# Shaping a minibinder against a winged helix protein from Metallosphaera

A lone phenylalanine stands out in this binding site, on a helical surface otherwise rich in leucines and isoleucines and dotted with polar side chains. The target is an ArnR1-like winged helix-turn-helix domain-containing protein from Metallosphaera, possibly represented here by just one domain.

Target sequence: MKSRRTSIEIVADILEVVSSGSGSKSSVMKNANLSEGLAGKYLDILRSKGLIDYVEGSYKLTEKGRQMLANFREIRKLELRLNELLNSTISQLS

Starting binder, 66 residues: SRLERRLLRRLLRSPRVRRAMFEYVRYALRVRRALGGEVTDADVDAAFRPAYEIVRRFAREEAADQ

A model of the two together, with the target as the first chain:
């Protein structure tokens, strides 16, 4: 049912790939599962917003990019914690 | 899906569940502000939707297990 990522999820996936040192466009396409056109579009957007820079043939996170990725990682942690809390809350209702 | 709605209401009444949803929204708004600038009331409502959907999906799955 949930076969398609949102723009925000795509941004998060790209920032993760770049942070791991795999910052070529082809690596972003492969590891973030994006077509060439879509990867190019998002890489241009992220660069224009100051989240990544193109340095010596690959993309690197800026300080703003690292801060943004940290925020995405916190969101993912909170999603997991919410699911754990829901499980414990239902168990207490039984 | 009467059981689903009942479970959802009980989960959303939980102070701990509400607090977790607000923390989620706080970070979601931080991301939105950094990507898009101004945060409107509509952005706040939209930020609650993913957290609400997590709770609703959980209630649906629990109701189906009954």

Every structure and every effect on binding below was computed, and none was measured.

The binder's helix 2 initially ran along the target from Met68, past that phenylalanine, Phe72, to Leu86. Binder helices 1 and 3 covered the end around target Leu86 and Ile90. Each step made one or two substitutions in the working design, meaning the best binder up to that point, and was judged against it.

## Step 1: Leu35Lys

Once Leu35Lys was introduced, binding was expected to decrease relative to the starting design. Leu35, on binder helix 2, had rested against target Met68 and made a backbone hydrogen bond to target Lys49. Lysine held no stable contact, and binder Tyr27 also lost touch with target Ile75. A positive charge was probably a poor match for a greasy methionine with another lysine nearby. The starting design stayed in place.

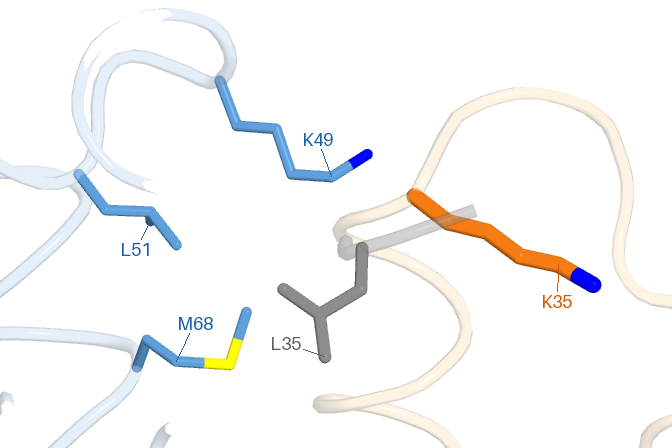
Leu35Lys beside target Lys49, Leu51 and Met68, with the old side chain in gray, the new one in orange and target residues in blue. The close-ups each come from a single predicted structure, whose polar contacts are dashed; the text counts only contacts that most of the models share.

## Step 2: Val31Tyr + Phe58Thr

With Val31Tyr + Phe58Thr, predicted binding went down. On helix 2, Tyr31 kept valine's contacts with target Met68 and Phe72 and reached target Ile8. Around target Asn71, binder Tyr27 gained a backbone hydrogen bond while binder Arg30 lost its packing.

On helix 3, Phe58 had covered target Leu86, Asn87 and Ile90, but the smaller threonine reached only Leu86. That lost coverage may have outweighed the gains, although either substitution could have been responsible. Neither was kept.

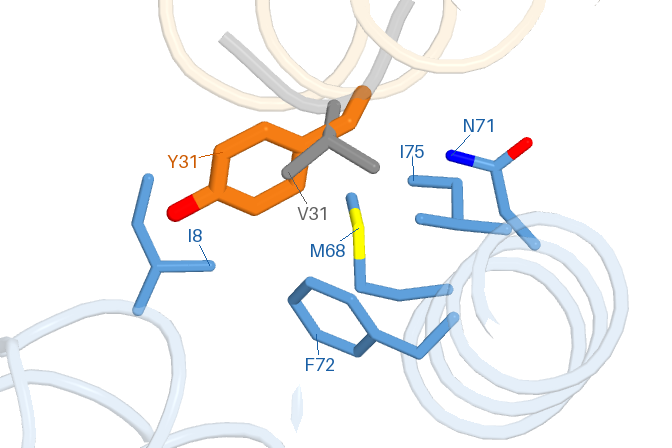
Val31Tyr with target Ile8, Met68, Asn71, Phe72 and Ile75.

## Step 3: Arg30Asn + Leu35Trp

If tested, Arg30Asn + Leu35Trp should come out ahead of the working design, according to the prediction. Asn30, on helix 2, preserved arginine's packing and hydrogen bond with target Asn71. Trp35 retained the Met68 contact and the backbone bond to Lys49, and also nestled against target Val11, Ile45, Leu46, Lys49 and Leu51. Nearby, binder Val31 picked up target Ile8 and Asn71, and binder Ala34 formed a backbone hydrogen bond to target Lys64.

Tryptophan's broad ring appeared to fill a hydrophobic pocket that leucine had left largely unused. This was the likelier source of the gain, though the two changes were never separated. Both entered the working design.

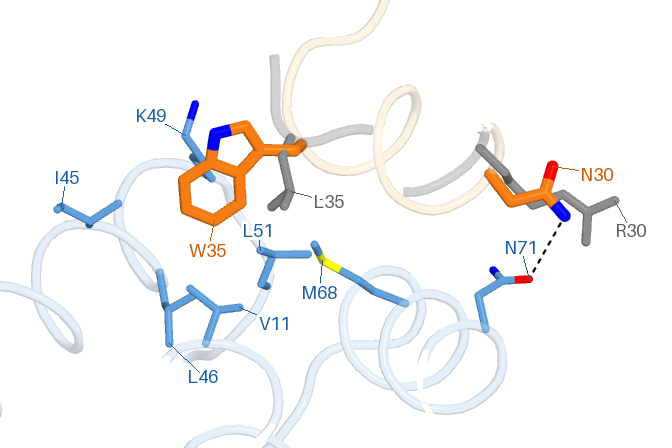
Leu35Trp and Arg30Asn with target Val11, Ile45, Leu46, Lys49, Leu51, Met68 and Asn71.

## Step 4: Tyr27Ala + Ile54Ser

Given Tyr27Ala + Ile54Ser, the variant was expected to fall short of the working design. Tyr27, midway along helix 2, had spanned target Asn71, Glu74, Ile75 and Leu78, whereas alanine met only Glu74. On helix 3, Ile54 had leaned on target Leu82, and serine merely grazed Leu82 and Leu86.

Binder Ala20 gained contact with Leu82, but binder Asn30 let go of Asn71 and Val31 of Ile8. Shrinking both side chains plausibly left too little touching the target, and the pair was dropped.

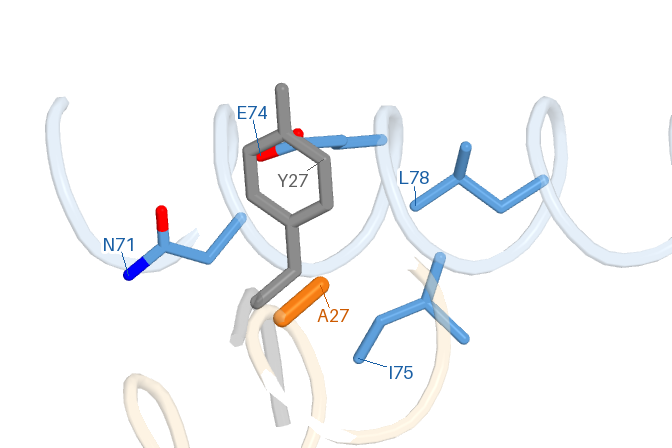
Tyr27Ala with target Asn71, Glu74, Ile75 and Leu78.

## Step 5: Tyr27Ile + Val55Tyr

The Tyr27Ile + Val55Tyr substitutions sharply reduced predicted affinity. The variant could not be placed reliably on the target, so there were no new contacts to interpret. Val55, on helix 3, had sat against target Leu86, and a tyrosine there may have been too bulky. Replacing the ring at 27 with a branched side chain could also have contributed. The working design was unchanged.

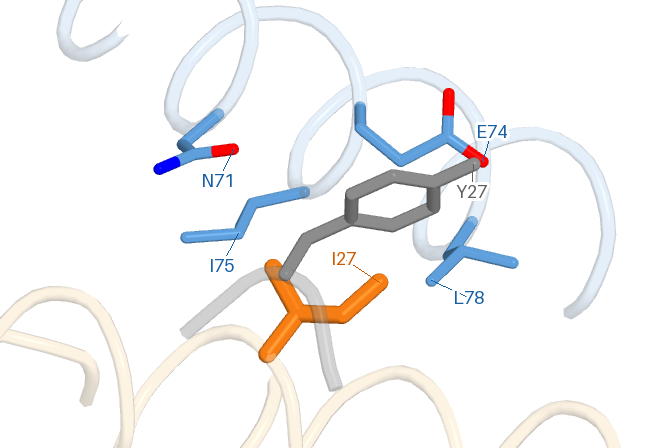
Tyr27Ile with target Asn71, Glu74, Ile75 and Leu78.

## Step 6: Ile54Arg + Phe58Met

Carrying Ile54Arg + Phe58Met, the binder was predicted to attach less firmly. Arg54 kept isoleucine's contact with target Leu82 and added target Glu79, but no salt bridge appeared despite their opposite charges. Met58, like threonine earlier, held only target Leu86 and gave up Asn87 and Ile90. A flexible chain may have covered this patch less well than a ring, though burying part of the arginine could also have been costly. Both were discarded.

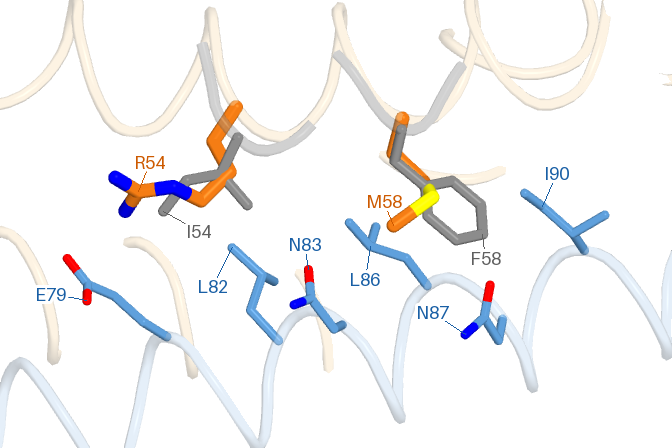
Phe58Met and Ile54Arg with target Glu79, Leu82, Asn83, Leu86, Asn87 and Ile90.

## Step 7: Glu23Asn

With Glu23Asn in place, binding was expected to decrease steeply. Glu23, on helix 2, had simply lain against target Leu78, and the variant yielded no trustworthy binding arrangement. That modest contact did not explain so large a loss. Asparagine is shorter, uncharged and less favorable in helices, and any of these differences might have mattered. Glutamate stayed.

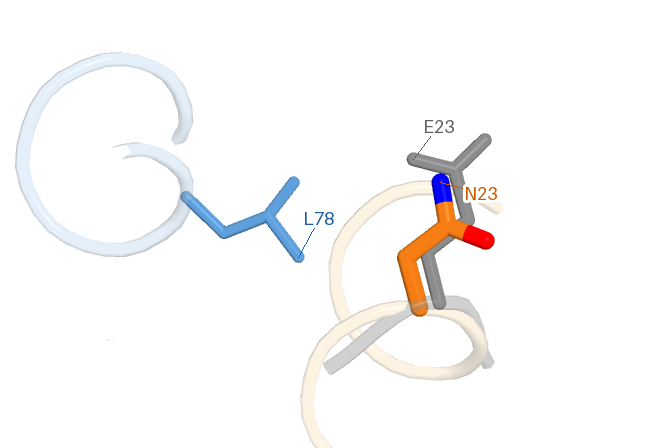
Glu23Asn near target Leu78, with the variant laid onto the earlier design's pose.

## Step 8: Arg10Leu + Ala20Phe

What happened with Arg10Leu + Ala20Phe was that computed binding dropped a long way. On helix 1, Leu10 touched target Leu93 just as arginine had. On helix 2, Ala20 had only brushed target Leu78, Leu82 and Leu85, while phenylalanine pressed against Leu78, Arg81 and Leu85.

These contacts gave no clear reason for the drop. One possibility is that the small alanine had let the helices approach closely and the ring disturbed that fit. Neither change was retained.

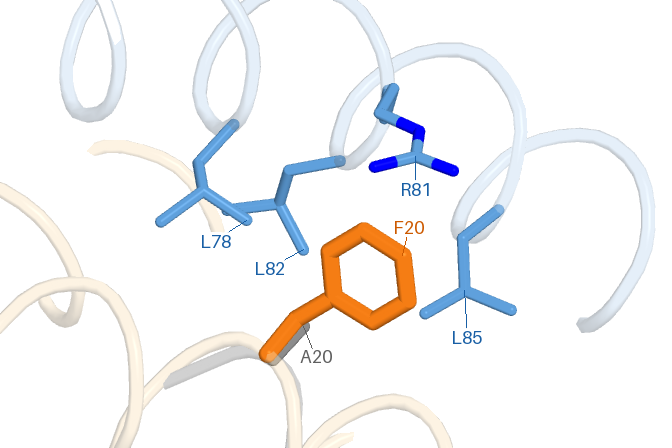
Ala20Phe with target Leu78, Arg81, Leu82 and Leu85.

## Step 9: Tyr27Asn

In a test, Tyr27Asn would be expected to come out ahead of the working design. Asparagine gave up tyrosine's contact with target Leu78 but stayed against Asn71, Glu74 and Ile75, and it formed a hydrogen bond to target Asn71. Binder Asn30 meanwhile lost both its bond and its packing with that residue.

Since this substitution came alone, the gain belonged to it. An amide can both donate and accept hydrogen bonds, and position 27 may have offered a better approach to Asn71 than position 30. Asn27 joined the working design.

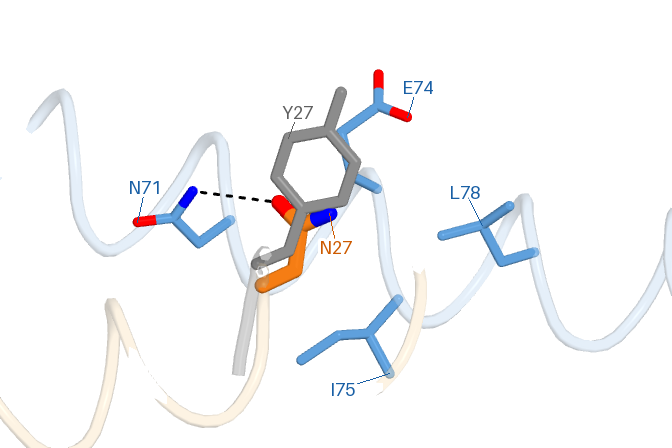
Tyr27Asn with target Asn71, Glu74, Ile75 and Leu78.

## Step 10: Arg16Trp + Phe58Tyr

Given Arg16Trp + Phe58Tyr, predicted binding fell far short of the working design's. Trp16, early in helix 2, touched target Leu85 as arginine had. Tyr58 kept phenylalanine's contacts with target Leu86, Asn87 and Ile90 and added a hydrogen bond to Asn87. The contacts left the decline unexplained, and an extra hydrogen bond was evidently no guarantee of improvement. The pair was set aside.

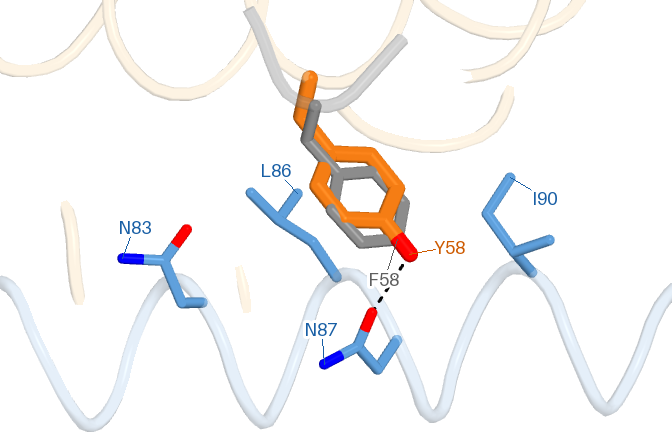
Phe58Tyr with target Asn83, Leu86, Asn87 and Ile90.

## Step 11: Tyr24Phe

The Tyr24Phe substitution reduced computed affinity. Tyr24, on helix 2, had lain across target Ile75, Leu78 and Glu79 and hydrogen-bonded to Glu79. Phenylalanine kept the hydrophobic partners but lost Glu79 entirely. Because the two side chains differ only by a hydroxyl, this comparison was unusually clean, and it suggested that the bond to the glutamate was worth having. Tyrosine remained.

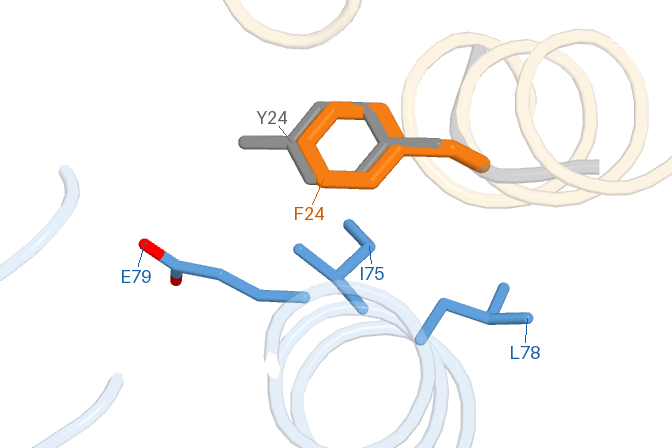
Tyr24Phe with target Ile75, Leu78 and Glu79.

## Step 12: Arg16Val + Asn27Ile

Carrying Arg16Val + Asn27Ile, the binder was expected to hold the target less firmly. Val16 still touched target Leu85. Ile27 retained target Asn71, Glu74 and Ile75 and reached Leu78, but its side chain could not hydrogen-bond to Asn71. Binder Val31 also slipped away from target Ile8. The result fitted a preference for a polar partner at Asn71, although losing Arg16 might have mattered too. Neither change was adopted.

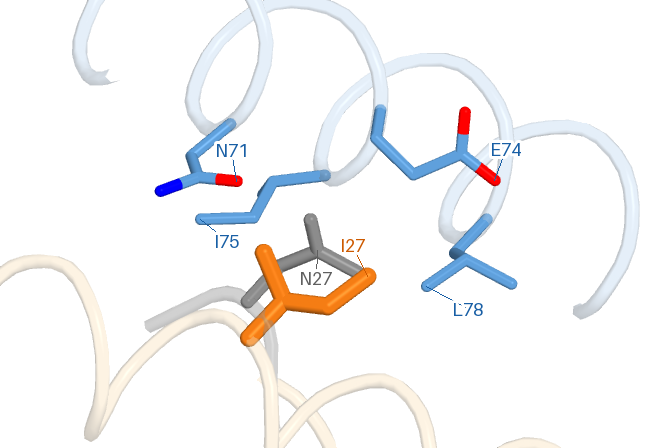
Asn27Ile with target Asn71, Glu74, Ile75 and Leu78.

## Step 13: Leu7Arg + Arg16Asn

Once Leu7Arg + Arg16Asn was introduced, predicted binding decreased. Leu7, on helix 1, had only skimmed target Ile90, and arginine found no lasting partner. Asn16 maintained the contact with target Leu85, and binder Met21 gained one with target Leu82.

These small shifts hardly accounted for the result. Every replacement of Arg16 had kept Leu85 yet fared worse, hinting at a role for its charge or helix preference, but each had come with a second substitution. The working design stood.

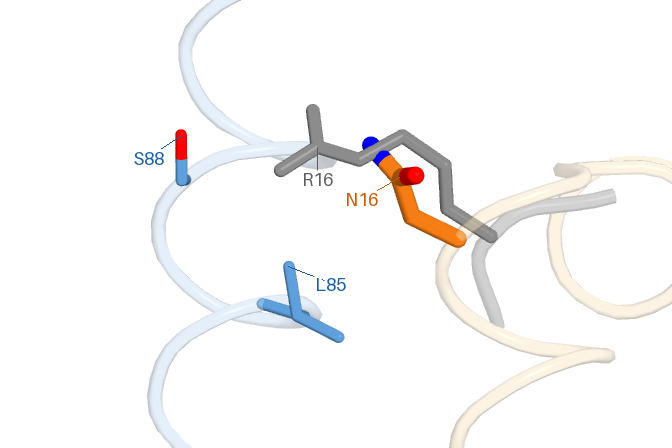
Arg16Asn with target Leu85 and Ser88.

## Step 14: Leu11His

With Leu11His, computed binding stayed about where it was. Leu11, on helix 1, had touched target Leu86, Thr89 and Ile90, and histidine kept only Leu86. Binder Arg10 lost target Leu93, and binder Val17 lost Leu86. In exchange, binder Ala20 and Met21 met target Leu82, and binder Phe58 met target Asn83. The interface seemed to resettle, with gains offsetting losses. Leucine was retained.

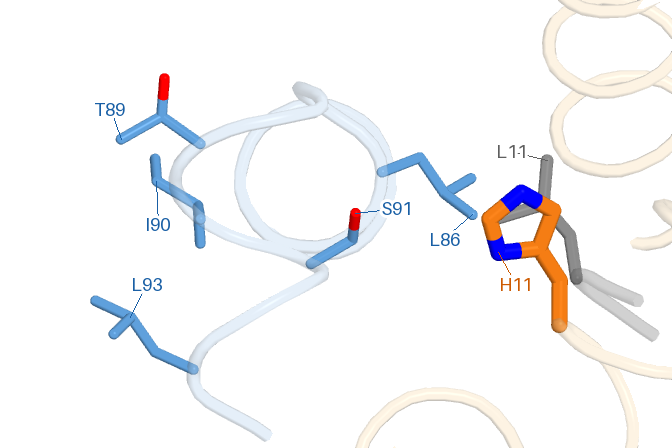
Leu11His with target Leu86, Thr89, Ile90, Ser91 and Leu93.

## Step 15: Asn27Ile + Ile54Val

If tested, Asn27Ile + Ile54Val should land far behind the working design, by the calculation. Ile27 again traded the hydrogen bond to target Asn71 for contact with Leu78. Val54 kept target Leu82 but no longer reached Glu79, which Ile54 had touched in the working design. Binder Val55 gained Leu82, while Tyr24 lost target Leu78 and Val31 lost target Ile8.

The fall was larger than when Asn27Ile accompanied Arg16Val, suggesting that even a small trim at 54 was costly in this setting. Both were rejected.

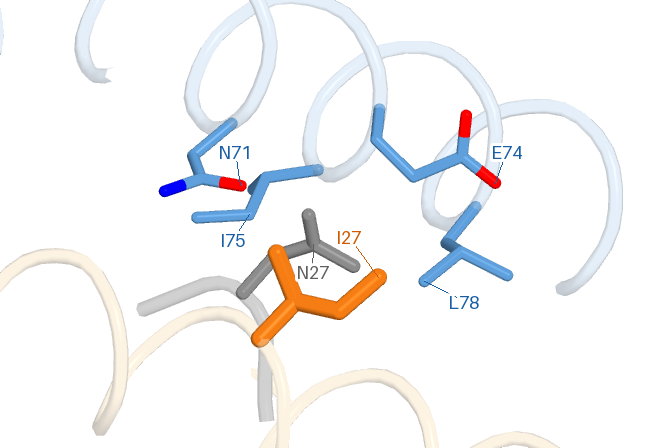
Asn27Ile with target Asn71, Glu74, Ile75 and Leu78.

## Step 16: Ala34Leu + Phe58His

Given Ala34Leu + Phe58His, the variant was expected to surpass the working design. Leu34, on helix 2, kept the backbone hydrogen bond to target Lys64 and added side-chain packing against Lys64, Gln67 and Met68. His58 still covered target Leu86 and Ile90, now leaned on Asn83, and hydrogen-bonded to both Asn83 and Asn87. Binder Met21 gained target Leu82, while Val31 lost target Ile8.

Histidine's compact, polar ring seemed well suited to a patch mixing amides with hydrocarbon, and leucine filled space that alanine could not. Either or both could have produced the gain, and both were carried forward.

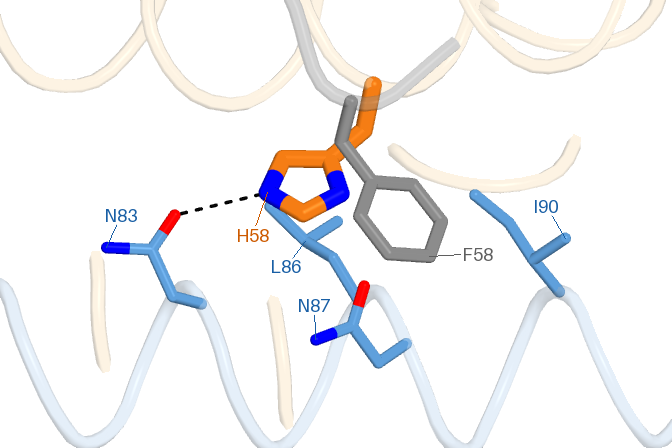
Phe58His with target Asn83, Leu86, Asn87 and Ile90.

## Step 17: Leu34Phe + Val55Phe

The Leu34Phe + Val55Phe substitutions greatly reduced predicted affinity, and no dependable model of the complex emerged. Leu34 had fitted against target Lys64, Gln67 and Met68, and Val55 against target Leu82 and Leu86. Rigid rings may have overfilled either space. Both variants with an aromatic residue at 55 lost a reliable placement, which cast suspicion on that position without isolating it. Neither substitution was kept.

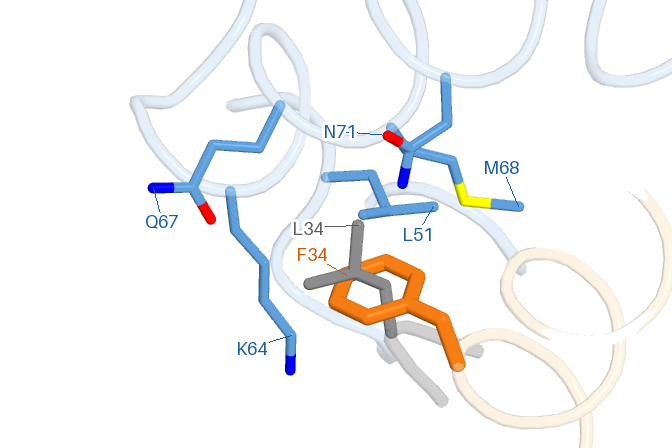
Leu34Phe with target Leu51, Lys64, Gln67, Met68 and Asn71.

## The final design

The best design overall came from step 16 and carried Tyr27Asn + Arg30Asn + Ala34Leu + Leu35Trp + Phe58His. It was predicted to bind far better than the starting design, with a confidently modelled interface.

Final sequence: SRLERRLLRRLLRSPRVRRAMFEYVRNALNVRRLWGGEVTDADVDAAFRPAYEIVRRHAREEAADQ

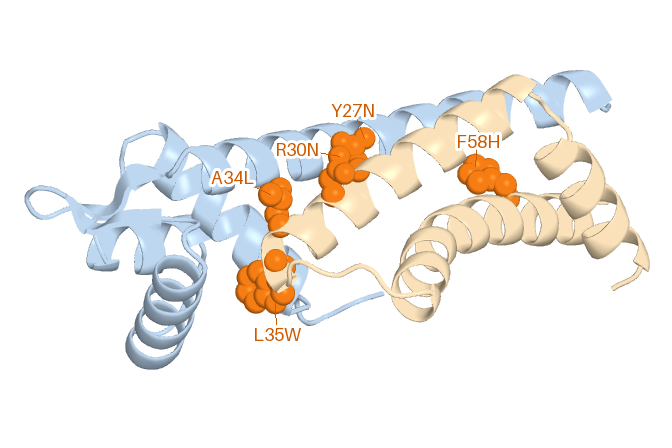
The whole final complex, with the target in pale blue, the binder in pale orange and the side chains that differ from the start as orange spheres.

## What this target wants from a binder

At one end of the site, the predictions favored generous hydrophobic packing. Binder Trp35 filled the pocket formed by target Val11, Ile45, Leu46, Lys49, Leu51 and Met68, with binder Leu34 against target Lys64, Gln67 and Met68, and binder Val31 against target Met68 and Phe72.

Farther along, they favored side chains that both packed and hydrogen-bonded: binder Asn27 with target Asn71, binder Tyr24 with target Glu79, and binder His58 with target Asn83 and Asn87. The evidence was cleanest at 24 and 27, which were changed alone. Binder Leu11, Val17, Met21, Ile54 and Val55 supplied aliphatic cover around target Leu82 and Leu86, although position 11 tolerated histidine.

The predictions argued directly against lysine at binder position 35, asparagine at 23 and removing the hydroxyl at 24. Less certainly, because these changes came in pairs, they discouraged aromatic rings at 20 and 55, alanine or isoleucine at 27, shortening Ile54, replacing Arg16, and giving up the ring at 58.